Engineer: The target is a PEGA domain-containing protein from Myxococcota: MPAPRPLQLASLRLFALLFALLPTACEVESAFARRAYLQMQIEPEHARVEIDERPSVSARLIREEPVELSVGKHVVTIRAEGYFPHDLLLDLPSGLTKVEVKLRELPP

The starting antibody Fv, with VH and VL each numbered sequentially: VH: EVQLQQSGPELVKPGASVKISCKASGYTFTDHFMNWVKQSHGKNLEWIGLIYPESGATRYNQKFKGKATLTVDKSSRTAYMELLSLTSEDSAVYYCARSRSNLNTPDVWGAGTTVTVSS VL: DIQMTQTTSSLSASLGDRVTISCRASQDIDDKLHWYQQKPDGTVNLLIFYTDWLQSGVPSRFSGSGSGTDYSLTISNLEQEDIATYFCQQGKDLPLTFGGGTKLEIK

Modelled complex:
Amino acid sequence: MPAPRPLQLASLRLFALLFALLPTACEVESAFARRAYLQMQIEPEHARVEIDERPSVSARLIREEPVELSVGKHVVTIRAEGYFPHDLLLDLPSGLTKVEVKLRELPP
Amino acid sequence: EVQLQQSGPELVKPGASVKISCKASGYTFTDHFMNWVKQSHGKNLEWIGLIYPESGATRYNQKFKGKATLTVDKSSRTAYMELLSLTSEDSAVYYCARSRSNLNTPDVWGAGTTVTVSS
Amino acid sequence: DIQMTQTTSSLSASLGDRVTISCRASQDIDDKLHWYQQKPDGTVNLLIFYTDWLQSGVPSRFSGSGSGTDYSLTISNLEQEDIATYFCQQGKDLPLTFGGGTKLEIK
């Protein structure tokens, strides 16, 4: 992206190109306002989390890094060997949501 | 694609027993509860019970204790229901349906097995 | 046991209509109310779970509402394929229990 010293040519074309490709401030704000982030603390730590029809992710990953989702309804299924699976029905607002889940162990 | 394939229709005499099957495909059989539901005369739906295939644990509607026995074969991904001491009141269509454990929501149903008890 | 009541046993409507089917529980079921469609050939499909959550693959013209003891299924813009019997089911407590069904016919 950094152009060498011919600033005159780069600045004129960059102004026209950047102006045409940049979203408006309203479009940028709308995009951020419509995003949700989900962070989960799950016991046991070896659990896997499936959100809607996405591939599952580890409980460790979603504990450390929130997952970006659309605002609104999401079905979250949590599974771990030795435990009953658990479904959460989340209606996410914009911004960060933190959830704690402890799975129920299978009887011996 | 998730499917539950039920065994074919049964015509049986009063006092006999019948065992009907429900073979699962397209999902991990041990991850979901399996329910059994009776439909009498195309109308009333009655929950018979459920089995958790991972452990073999069961829960029965009190009305069907002593009438129905639920089992699974994990290796063939098949759930079974045995009905004992059949009477004409047992003539019905019987469905298997899997569900999620904490929502009690049968979400995929078999096509049903018709049991006809006649003298 | 929790009793589920669908007072309307049958309903007749025209293509394109909006219909509402009611279901009442004998006690508060904490929104754990599910709706099923049983086609004339006996095929049973989950439509709505947990009051107003649409099952994957179900058309958006189906919707649910309610709380406490009173719940409804709404079908907008009726289509020929909507000829079926509709059942509610509570998932609050075992034994699971169903409403008596509402048979929908299209004139």
């Amino acid at each position: 992206m950094p152009a060498p010293r011919p600033l005159q040519l780069a600045s004129l074309r960059l102004f026209a190109l950047l102006f045409a490709l940049l979203p408006t401030a309203c479009e940028v704000e709308s995009a951020f306002a419509r995003r949700a982030y989900l962070q989960m603390q799950i016991e046991p730590e070896h659990a896997r989390v499936e959100i809607d029809e996405r591939p599952s992710v580890s409980a460790r990953l979603i504990r450390e890094e929130p997952v970006e989702l659309s605002v609104g309804k999401h079905v979250v299924t949590i599974r771990a060997e030795g435990y009953f699976p658990h479904d959460l029905l989340l209606d996410l607002p914009s911004g960060l949501t933190k959830v704690e889940v402890k799975l129920r162990e299978l009887p011996p | 694609e998730v499917q539950l394939q039920q065994s074919g229709p049964e015509l049986v005499k009063p006092g006999a027993s019948v065992k009907i099957s429900c073979k699962a495909s397209g999902y991990t059989f041990t991850d979901h509860f399996m329910n059994w539901v009776k439909q009498s005369h195309g109308k009333n739906l009655e929950w018979i019970g459920l089995i958790y295939p991972e452990s073999g644990a069961t829960r029965y509607n009190q009305k069907f204790k002593g009438k129905a026995t639920l089992t699974v074969d994990k290796s063939s991904r098949t759930a079974y229901m045995e009905l004992l001491s059949l009477t004409s009141e047992d003539s019905a269509v019987y469905y298997c349906a899997r569900s999620r454990s904490n929502l009690n929501t049968p979400d995929v149903w078999g096509a049903g097995t018709t049991v006809t008890v006649s003298s | 046991d929790i009793q589920m009541t669908q007072t309307t046993s049958s309903l007749s409507a025209s293509l394109g209509d909006r219909v509402t089917i009611s279901c009442r529980a004998s006690q508060d079921i904490d929104d754990k109310l599910h709706w099923y469609q049983q086609k004339p050939d006996g095929t049973v499909n989950l439509l709505i779970f947990y009051t107003d959550w649409l099952q994957s693959g179900v058309p958006s013209r189906f919707s649910g509402s309610g709380s406490g003891t009173d719940y409804s299924l709404t079908i907008s813009n009726l289509e020929q394929e909507d000829i079926a019997t509709y059942f509610c089911q509570q998932g609050k407590d075992l034994p699971l229990t169903f409403g008596g069904g509402t048979k929908l016919e299209i004139k």

Analyst: All structures and shifts in binding here are computed predictions, not measurements.

Engineer: The first variant is VH D31G, in CDR-H1, where the aspartate forms a salt bridge with target R79. What happens?

Analyst: Predicted binding is essentially unchanged, so the starting design stays. Glycine's backbone hydrogen-bonds to R79, and VH S101 gains contact with target H86, which may offset the lost bridge.

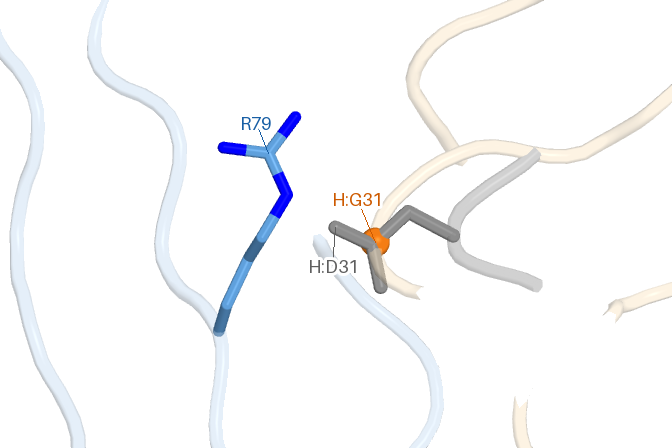
VH D31G beside target R79, with the old side chain gray, the new residue orange and the target blue. Throughout, dashed lines are the polar contacts of just the one model drawn; the text counts only contacts that most of the models share.

Engineer: What about VH Y52L with VH R100K? The CDR-H2 tyrosine rests against target F84, P85 and L106, and the CDR-H3 arginine pairs with target D87.

Analyst: Predicted binding is greatly reduced, with no reliable placement. Lysine keeps the charge, so the loss may reflect the missing ring, arginine's particular shape, or both.

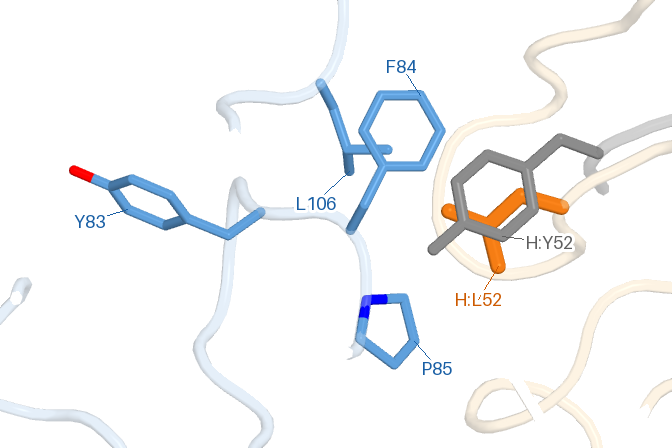
VH Y52L near target F84, P85 and L106.

Engineer: In CDR-L2, VL D52 forms a salt bridge with target K73, while VL W53 covers target K73, H74, V75, L89 and L90. How do D52N and W53Y fare?

Analyst: They are predicted to impair binding. The new contacts are uncertain, but neutralizing the acid and shrinking the ring could each weaken the hold on these strands.

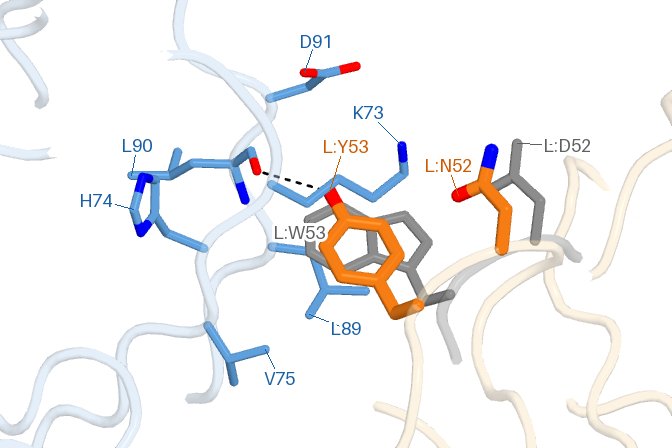
VL D52N and W53Y near target K73, V75 and L89.

Engineer: Suppose VH Y52R replaces the ring on target F84, and VH R100Y replaces the partner of target D87?

Analyst: That variant is predicted to bind far worse and has no dependable pose. It probably puts charge against a nonpolar patch while removing charge from beside an acid.

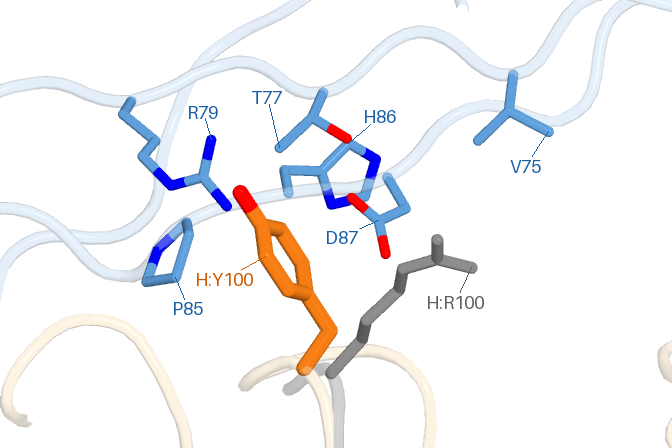
VH R100Y, overlaid on the earlier pose, near target R79 and D87.

Engineer: And VH R100M with VL W53Q, changing the bridge to target D87 and the ring over target V75 and L89?

Analyst: Predicted binding is sharply reduced, leaving the geometry unclear. Methionine cannot form a salt bridge and glutamine lacks tryptophan's broad face, so either could be responsible.

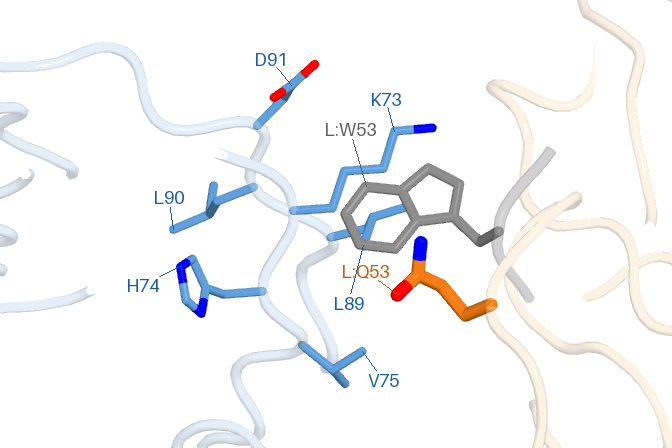
VL W53Q near target K73, V75 and L89.

Engineer: Within CDR-H3, VH N102 touches target H86 and hydrogen-bonds to the backbone of D87, the acid that VH R100 pairs with. What do R100Q and N102E do?

Analyst: They reduce predicted binding. No trustworthy pose emerges, though losing the salt bridge and lengthening residue 102 might both disturb the loop's fit.

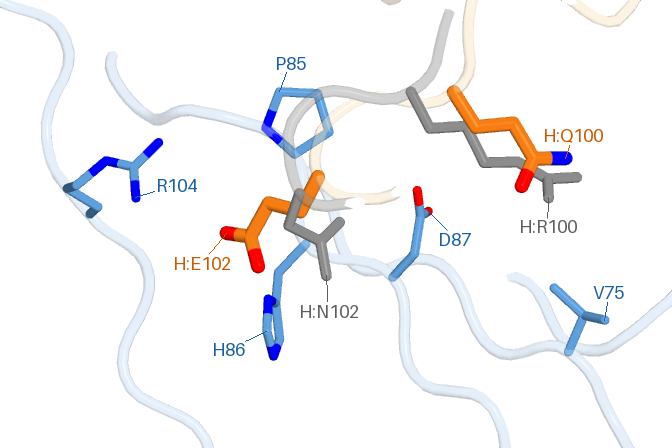
VH R100Q and N102E near target H86 and D87.

Engineer: What if VH N102I alone replaces that asparagine on the target's D87 backbone?

Analyst: The variant is predicted to bind worse. Its contacts are unresolved, but isoleucine's branched side chain cannot hydrogen-bond, which suggests this strand prefers a polar partner.

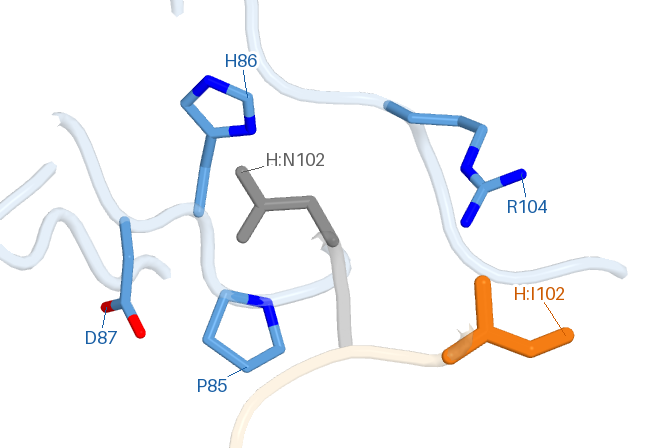
VH N102I, overlaid on the earlier pose, near target H86 and D87.

Engineer: Next is VH E54G with VL Y50H. The CDR-H2 glutamate only grazes target L106, and the CDR-L2 tyrosine lies against target L89.

Analyst: Predicted binding is improved, making this the best design so far. Histidine keeps the L89 contact, and glycine has no lasting partner. The contacts don't explain the gain or show which change supplies it.

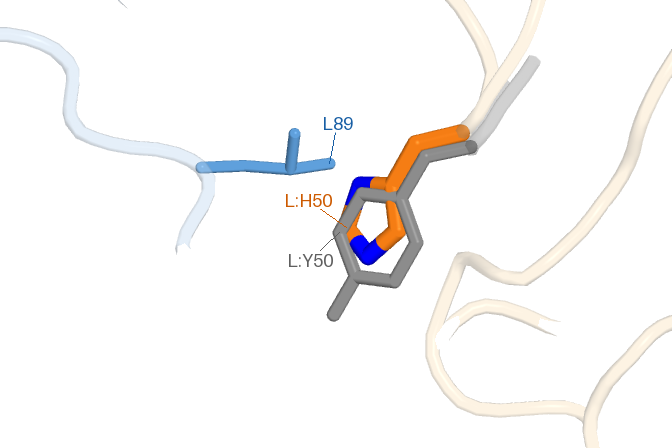
VL Y50H beside target L89.

Engineer: On that background, what about VH D31N, at the bridge to target R79, with VH Y52D, at the ring against target F84, P85 and L106?

Analyst: The pair is predicted to impair binding severely, with no clear docking arrangement. Since removing the charge at 31 is tolerated in the first variant, aspartate facing the nonpolar patch is the likelier cause.

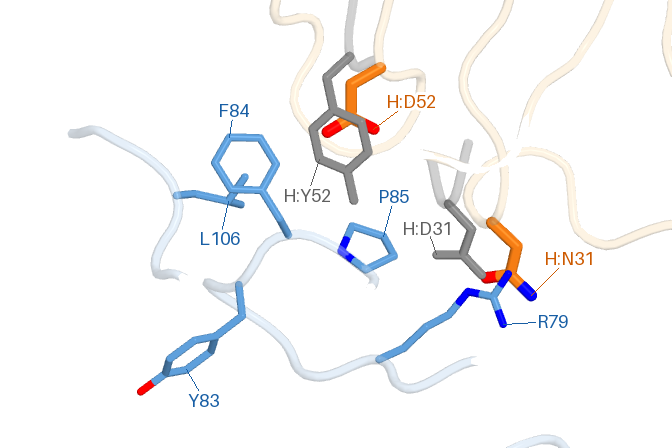
VH D31N and Y52D near target R79, F84, P85 and L106.

Engineer: Now VH Y52F alters that same ring, alongside VH S101G. The serine touches target P85 and hydrogen-bonds to its backbone.

Analyst: This is predicted to bind better, and both changes carry forward. VH F52 contacts target P85 and L106, while the VH G101 backbone hydrogen-bonds to target D87. VH D31 loses its salt bridge, and VH R100 stops packing against D87. Glycine may let CDR-H3 resettle while phenylalanine preserves the aromatic contact, but their effects aren't separated.

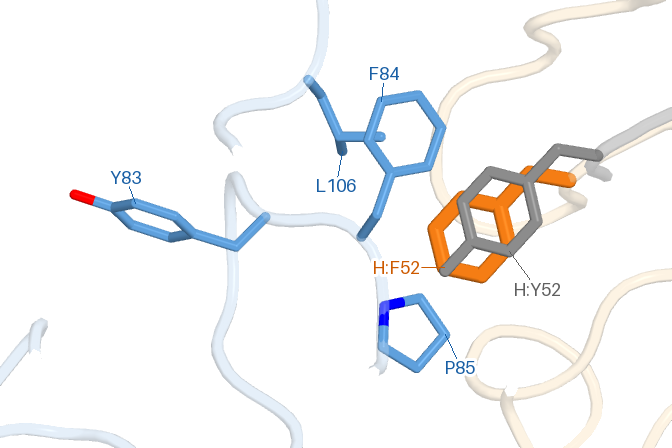
VH Y52F near target F84, P85 and L106.

Engineer: VH D31 still touches target R79, and VL D52 holds target K73 by a salt bridge and a backbone hydrogen bond. How do VH D31Y and VL D52E compare?

Analyst: Predicted binding is reduced. Tyrosine lies against R79 and glutamate keeps the K73 bridge, but both backbone hydrogen bonds disappear. The larger side chains may hold the loops away.

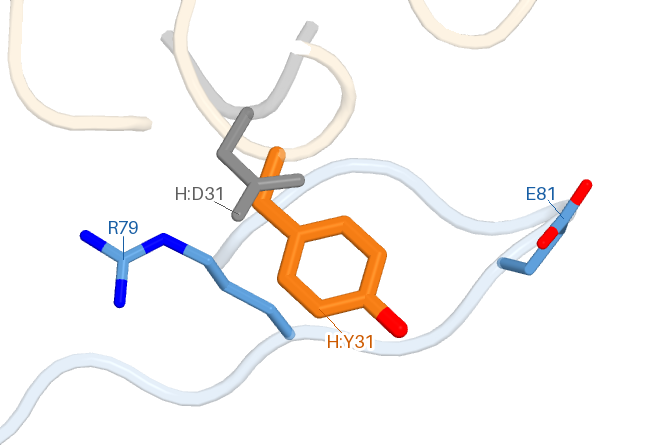
VH D31Y near target R79 and E81.

Engineer: What follows from VH F33V with VL H50R? The CDR-H1 phenylalanine meets target F84 and P85, and the histidine meets target L89.

Analyst: A large reduction in predicted binding, with the placement in doubt. Valine may be too short to reach F84, and arginine may suit the nonpolar L89 poorly.

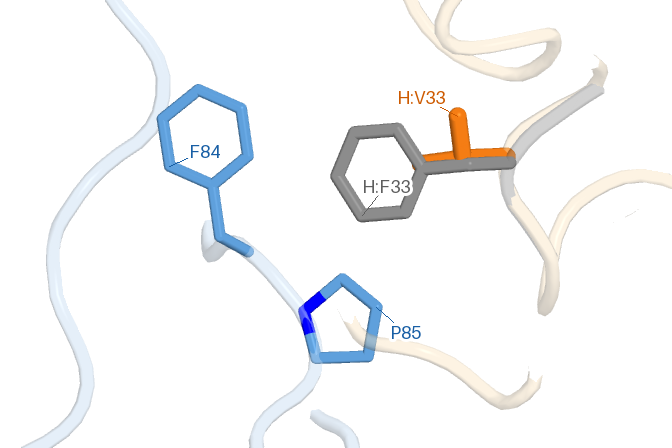
VH F33V, overlaid on the earlier pose, near target F84 and P85.

Engineer: Consider VL D52Q and W53R, replacing the acid on target K73 and the ring spanning target K73, V75 and L89.

Analyst: They are predicted to impair binding greatly. No contacts can be trusted, but trading a negative charge for a positive one near K73 could cause repulsion, besides sacrificing the ring's packing.

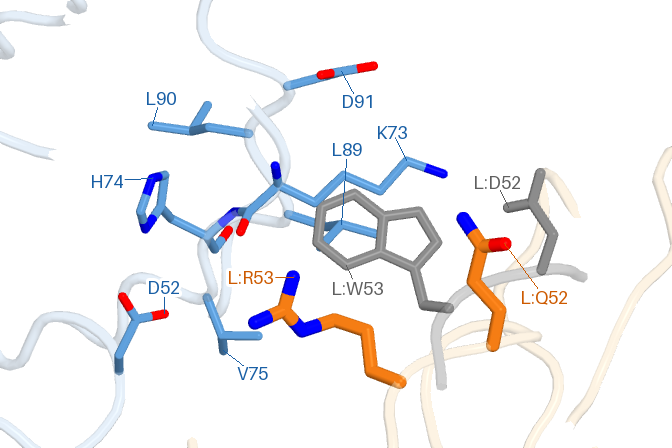
VL D52Q and W53R near target K73, V75 and L89.

Engineer: And VH N102D by itself, where asparagine hydrogen-bonds to the backbone of target D87?

Analyst: It is predicted to improve binding and becomes the best design so far. Aspartate touches and hydrogen-bonds to target H86, and makes backbone hydrogen bonds with D87. The VH L103 backbone also bonds to D87, and VH F52 regains target F84. This closer fit to the strand apparently outweighs having two acids near each other.

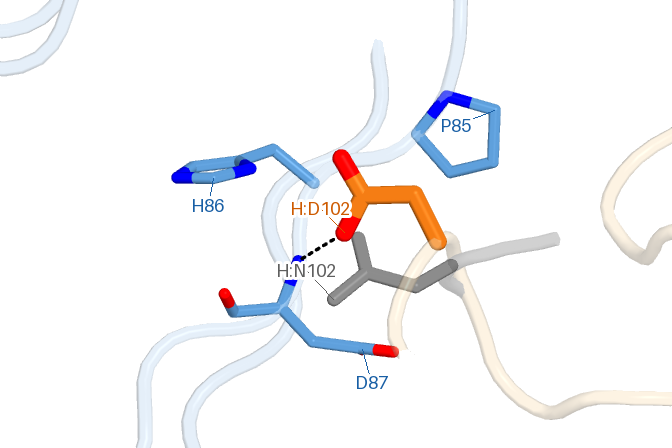
VH N102D near target P85, H86 and D87.

Engineer: VH R100 now forms salt bridges with target E50 and E53, and hydrogen-bonds to target T77 and the target's D52 backbone. Framework residue VL F49 sits against target V75 and L89. What about VH R100F with VL F49D?

Analyst: That variant is predicted to bind much worse, without a credible pose. Phenylalanine cannot sustain arginine's polar network, and aspartate would face nonpolar side chains, so both plausibly contribute.

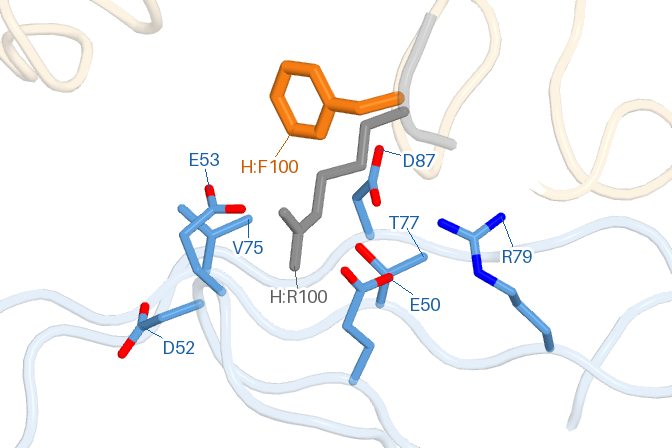
VH R100F, overlaid on the earlier pose, near target E50, E53 and T77.

Engineer: How about VH D102F, at the hydrogen bonds to target H86 and D87, with VL F49I, at the contact with target V75 and L89?

Analyst: Predicted binding is heavily reduced, and the interface is unresolved. As with isoleucine earlier, a nonpolar residue at VH 102 probably forfeits hydrogen bonds, though losing the VL ring may also matter.

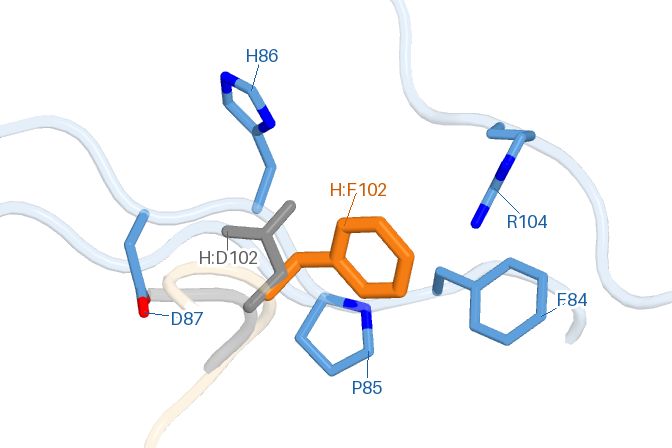
VH D102F near target P85, H86 and D87.

Engineer: Take VH F33W with VH T105V. The phenylalanine contacts target F84 and P85, while the CDR-H3 threonine has no stable target contact.

Analyst: Predicted binding is improved, and both changes stay. Tryptophan rests on F84, valine still lacks a steady partner, and VL S56 gains packing against target E53. The larger ring may cover F84 better, or valine may help shape the loop; the contacts don't settle it.

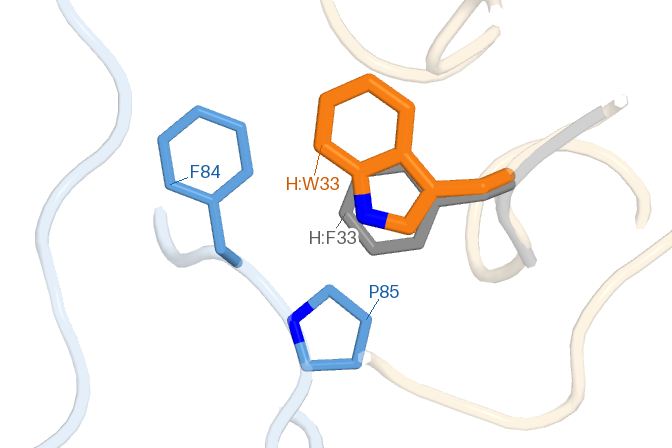
VH F33W near target F84 and P85.

Engineer: Which design is best overall?

Analyst: The one carrying VH F33W, Y52F, E54G, S101G, N102D and T105V with VL Y50H, predicted to bind far better than the start: VH: EVQLQQSGPELVKPGASVKISCKASGYTFTDHWMNWVKQSHGKNLEWIGLIFPGSGATRYNQKFKGKATLTVDKSSRTAYMELLSLTSEDSAVYYCARSRGDLNVPDVWGAGTTVTVSS VL: DIQMTQTTSSLSASLGDRVTISCRASQDIDDKLHWYQQKPDGTVNLLIFHTDWLQSGVPSRFSGSGSGTDYSLTISNLEQEDIATYFCQQGKDLPLTFGGGTKLEIK

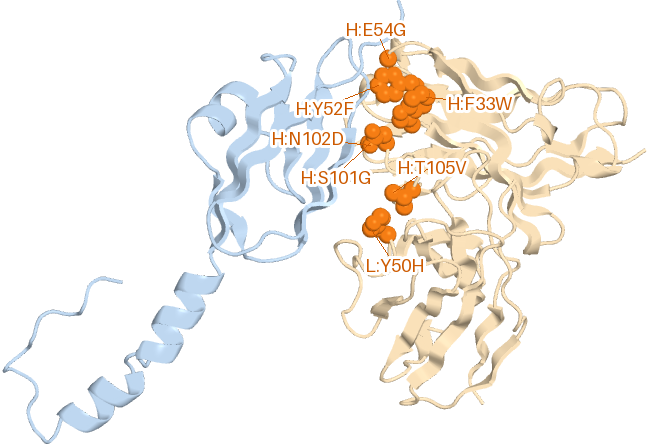
The final complex, with the target pale blue, the binder pale orange and the changed side chains as orange spheres.

Engineer: What does this target want from a binder?

Analyst: The predictions favor rings on two largely nonpolar patches: VH W33 and F52 on the one formed by target F84, P85 and L106, and VL F49, H50 and W53 on the one around target V75 and L89. They favor CDR-H3 hydrogen-bonding along the target's strand at H86 and D87, with glycine at VH 101, leucine at 103 and a short polar side chain at 102, where aspartate does best of those tried. They also favor VH R100 near the target's acids and VL D52 beside target K73.

They disfavor charged or smaller nonaromatic replacements for the rings, nonpolar residues at VH 102, and enlarging VH 31 and VL 52 together, although VH 31 tolerates glycine. Most of these preferences come from paired changes, so the evidence is most direct at VH 102.